# Mutating a nanobody against a Helicobacter CheX-like protein

An aspartate stands out on one helix of the chemotaxis phosphatase CheX-like domain-containing protein from Helicobacter, placing a negative charge beside a leucine-rich surface. This site is the target of a 118-residue nanobody. All structures and mutational effects described here are computed, and none has been checked by experiment.

Target sequence: MLDKIIKNAFKQAIEDTLGKTPQVLDEKILEGFLSGIDIVYNDGDKNTITFISTREFLEKFGNGLLGEEDFDELALKDLSQELANLTIGLAKVLAVTEGVRFNISTPKVYGFGEFKDSSSKSLNFALEGARCSLFIHI

Starting nanobody: EVQLVESGGGVVQPGRSLRLSCAASGFHIVLFGMHWVRQAPGKGLEWIGNINHLGSTNYNPSLKSLVTISRDDSTNTLYLQMNSLRAEDTAIYYCARSPALRSEIDYWGKGTLVTVSS

Residues are numbered sequentially along each chain, without an antibody numbering scheme. The aspartate is target D16, and the nanobody meets it with H28, L31 and F32 of CDR1. In CDR2, H53 reaches target E82 and L86, while L101 and R102 of CDR3 lie against target L66. Each mutant is compared with its parent, the best design so far.

## L31→I

The mutation L31→I is predicted to be strongly deleterious. In the parent, L31 nestles among target A13, D16, L86 and L90, bridging two helices, whereas the mutant has no reliably modelled binding mode. Isoleucine is as large and as hydrophobic as leucine but branches closer to the backbone, which suggests that shape matters here.

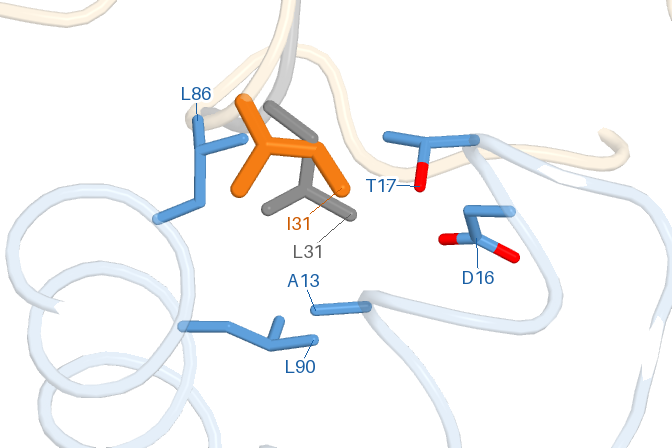
L31→I, with the old side chain in gray, the new one in orange, and target A13, D16, T17, L86 and L90 in blue. Here and below, any dashes link polar atoms that lie close in one sampled model; some don't hold up in repeat predictions, and the text doesn't count them.

## F32→R

F32→R is predicted to be neutral. The phenylalanine rests against target D16, while arginine forms a salt bridge with that residue and a hydrogen bond to its backbone. However, nanobody H28 loses its hydrogen bonds to D16 and its packing against target Q12. The gains and losses plausibly cancel, and the parent is kept.

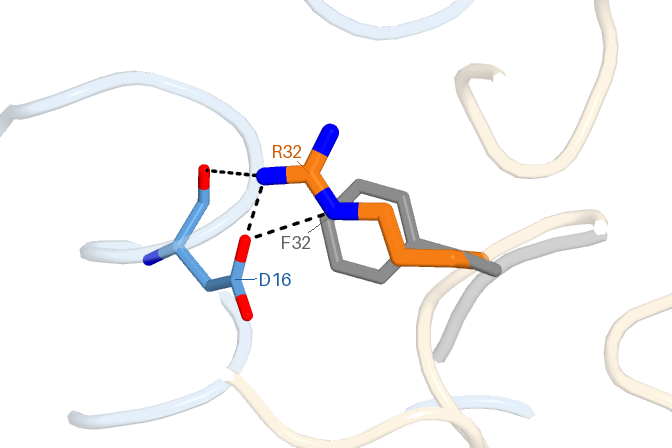
F32→R beside target D16.

## L101→V

The L101→V mutant is expected to be a weaker binder. This CDR3 leucine touches target L65, L66 and E82, and with valine the nanobody's placement becomes uncertain. Valine is one carbon shorter and may not reach the target's leucines.

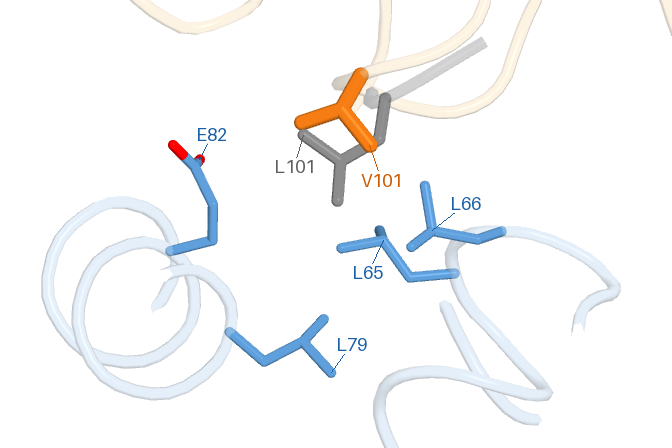
L101→V with target L65, L66, L79 and E82.

## H53→Y

In CDR2, H53→Y is predicted to destabilize the complex. Like histidine, tyrosine hydrogen-bonds to target E82 and leans on L86, and it adds contact with N85. Elsewhere, though, nanobody H28 loses its hydrogen bonds to target D16. The larger ring may shift the nanobody enough to disturb CDR1, so a local gain can carry a distant cost.

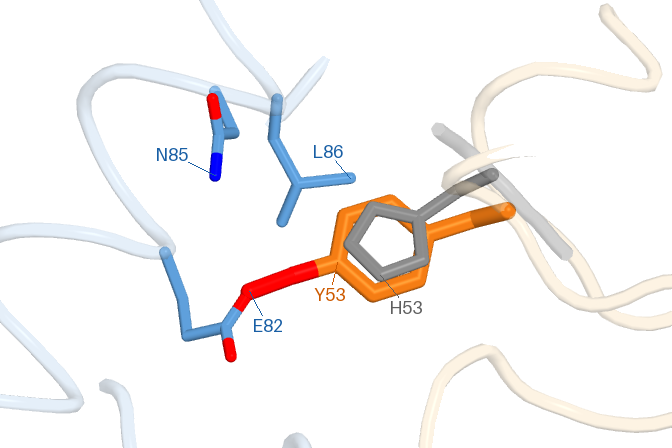
H53→Y with target E82, N85 and L86.

## R102→F

A large destabilization is predicted for R102→F. The parent's arginine lies against target L66, and the mutant yields no dependable model of the complex. Phenylalanine would seem a reasonable partner for leucine, so this contact alone does not explain the loss.

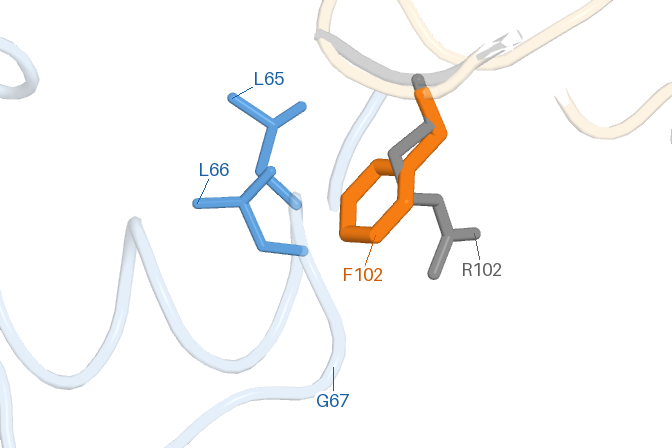
R102→F laid onto the parent's pose, with target L65, L66 and G67.

## H53→V

H53→V is expected to give a much weaker binder. Valine cannot reproduce the histidine's hydrogen bond to target E82 and may fall short of L86. This is an inference from the parent, since the mutant cannot be placed with confidence.

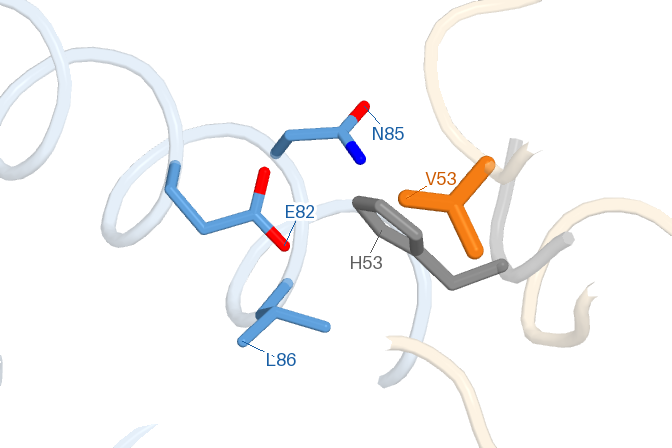
H53→V with target E82, N85 and L86.

## L31→A

The truncation L31→A is predicted to destabilize the complex severely. No trustworthy binding mode remains. A methyl group probably leaves empty much of the space that leucine fills between target A13, D16, L86 and L90.

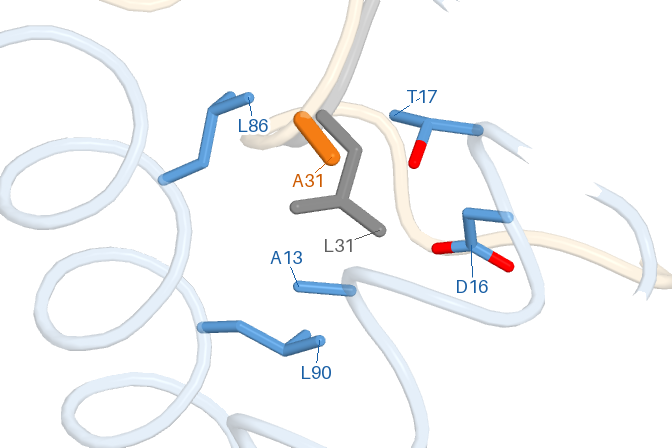
L31→A with target A13, D16, T17, L86 and L90.

## L31→R

With L31→R, the nanobody is expected to be a far weaker binder. Although target D16 offers a possible salt bridge, no convincing complex emerges. The leucine's other partners, target A13, L86 and L90, are nonpolar, and burying a long, charged side chain among them is likely to be costly.

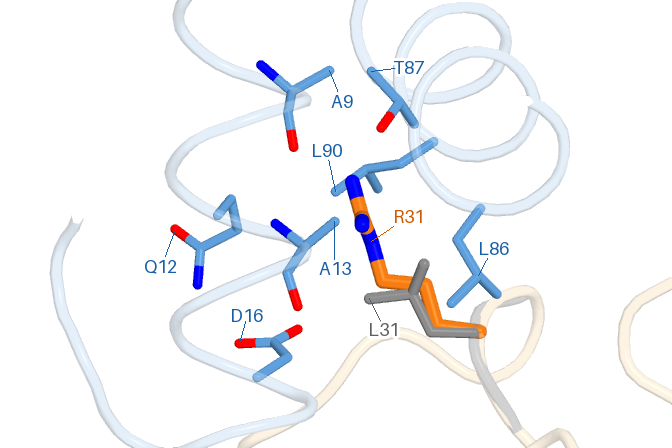
L31→R laid onto the parent's pose, with target A9, Q12, A13, D16, L86, T87 and L90.

## H53→R

H53→R is predicted to be highly deleterious. Arginine could in principle pair with target E82, the histidine's hydrogen-bond partner, yet the mutant's orientation on the target is unresolved. Together with tyrosine and valine, this suggests that the position needs a compact polar ring that can meet E82 while resting on target L86.

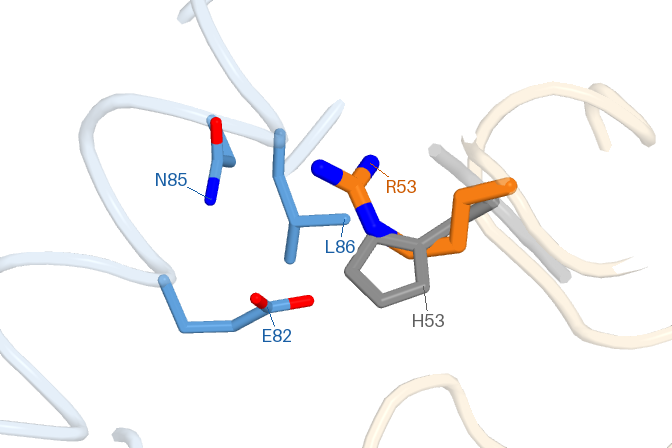
H53→R with target E82, N85 and L86.

## A100→P

In CDR3, A100→P is predicted to stabilize the complex. Alanine only grazes target L86, whereas proline settles against T17, L65 and L86. Its ring supplies more nonpolar surface and may also hold the loop in a suitable conformation. This mutant becomes the parent.

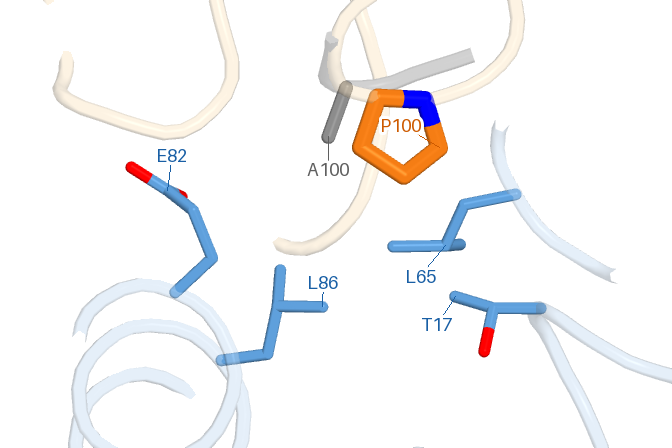
A100→P with target T17, L65, E82 and L86.

## G33→S

G33→S is predicted to be beneficial. Neither glycine nor serine makes persistent contact with the target from this CDR1 position, so the contacts offer no explanation. Serine might act indirectly by limiting backbone flexibility. The parent now carries both S33 and P100.

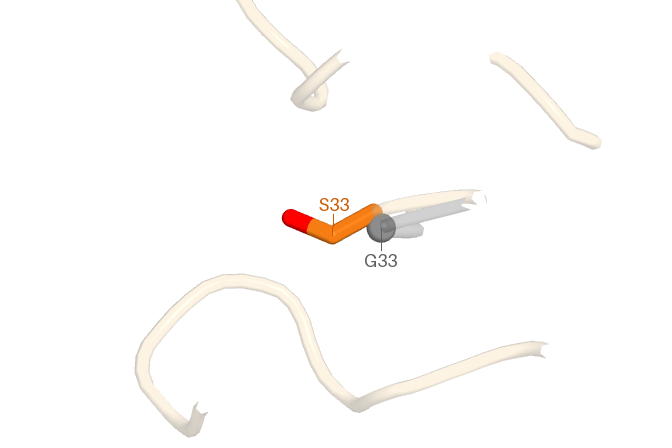
G33→S, with no target residue close enough to be drawn.

## H28→N

The H28→N mutant is expected to be a much weaker binder. In the current parent, H28 hydrogen-bonds to target Q12 and D16 and packs against Q12 and L90, while its backbone also bonds to D16. Asparagine preserves the interactions with D16 and L90 but loses those with Q12. Hydrogen bonding to the aspartate is apparently insufficient without the ring's broader contact.

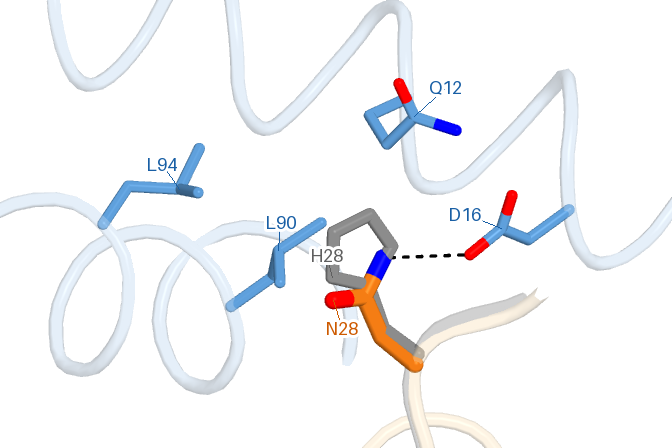
H28→N with target Q12, D16, L90 and L94.

## F27→Y

No appreciable change in stability is predicted for F27→Y. Phenylalanine at this CDR1 position merely brushes target D16, and tyrosine makes fuller contact with it. That contact seems to add little, and the parent retains F27.

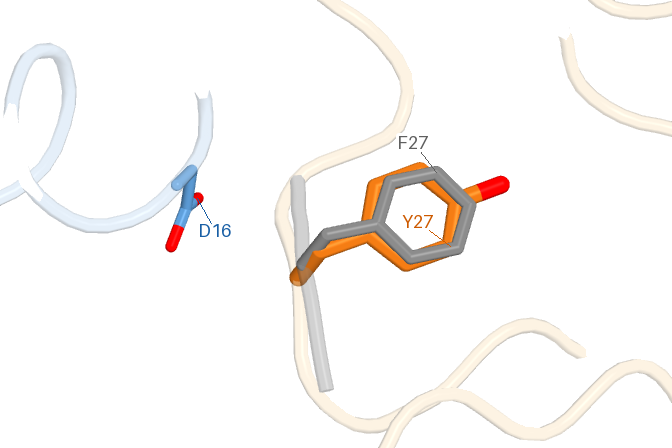
F27→Y beside target D16.

## H28→Y

H28→Y is expected to make a stronger binder. Tyrosine gives up the histidine's side-chain hydrogen bonds to target Q12 and D16. It keeps the backbone hydrogen bond to D16 and the packing against Q12 and L90, and it extends to target L94. Read alongside asparagine, this suggests that aromatic packing is worth more here than side-chain hydrogen bonding. Y28 is carried forward.

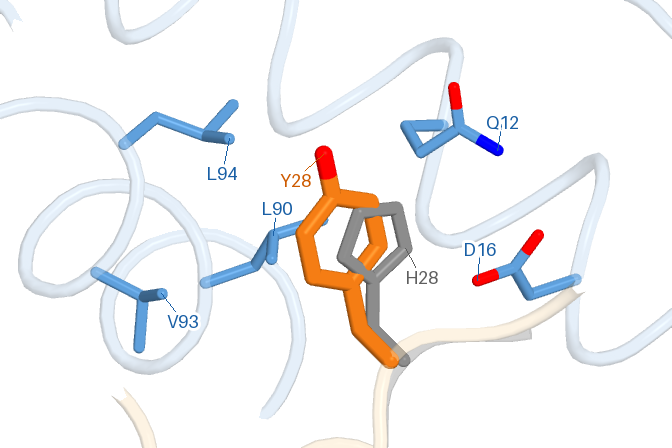
H28→Y with target Q12, D16, L90, V93 and L94.

## L31→W

L31→W is predicted to destabilize the complex greatly. The mutant has no well-defined position on the target, probably because the indole is too bulky for the space between target A13, D16, L86 and L90. With isoleucine, alanine and arginine also strongly disfavored, that space appears closely matched to leucine.

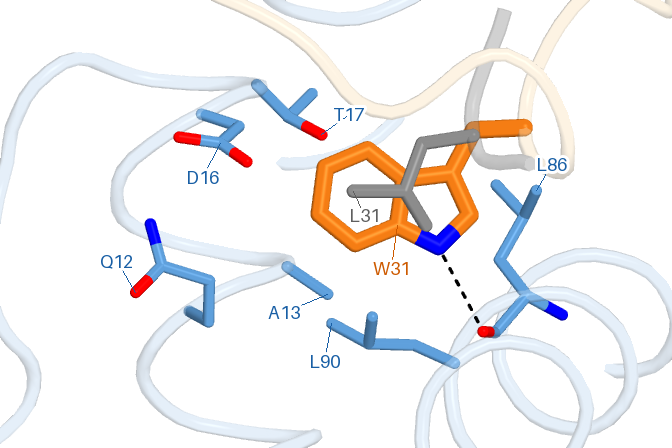
L31→W with target Q12, A13, D16, T17, L86 and L90.

## H28→Y + G33→S + A100→P

The best design combines H28→Y + G33→S + A100→P. It is expected to be a much stronger binder than the starting nanobody, and its interface is modelled with confidence.

Final nanobody: EVQLVESGGGVVQPGRSLRLSCAASGFYIVLFSMHWVRQAPGKGLEWIGNINHLGSTNYNPSLKSLVTISRDDSTNTLYLQMNSLRAEDTAIYYCARSPPLRSEIDYWGKGTLVTVSS

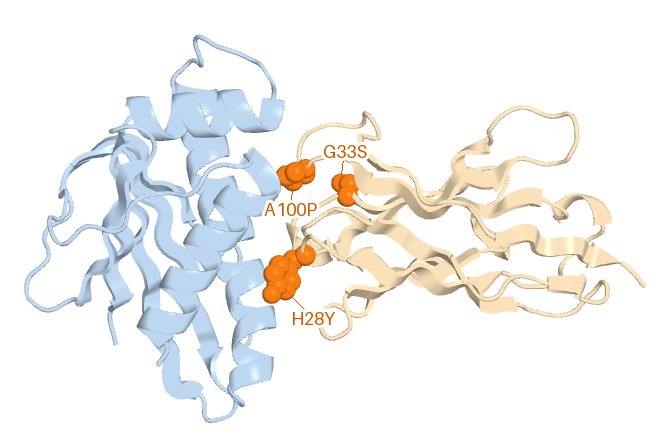
The final complex, with the target in pale blue, the nanobody in pale orange, and the side chains of Y28, S33 and P100 as orange spheres.

## What this target wants from a binder

The predictions favor closely fitted nonpolar side chains across the target's helices, supported by hydrogen bonds to its acidic residues. In CDR1, they favor leucine at 31, between target A13, L86 and L90, and an aromatic ring at 28, preferably tyrosine, spanning target Q12, L90 and L94 while its backbone bonds to D16. Serine is preferred to glycine at 33, despite having no steady contact. In CDR2, histidine at 53 suits target E82 and L86. In CDR3, the preferred residues are proline at 100, against target T17 and L86, and leucine at 101 and arginine at 102, against target L66.

The predictions argue against changing the size, branching or charge of nanobody L31, shortening L101, placing asparagine at 28 or phenylalanine at 102, and replacing H53 with tyrosine, valine or arginine. Extra contact with target D16 from positions 27 or 32 brings no predicted gain, so fit appears to count for more on this surface than added charge pairing.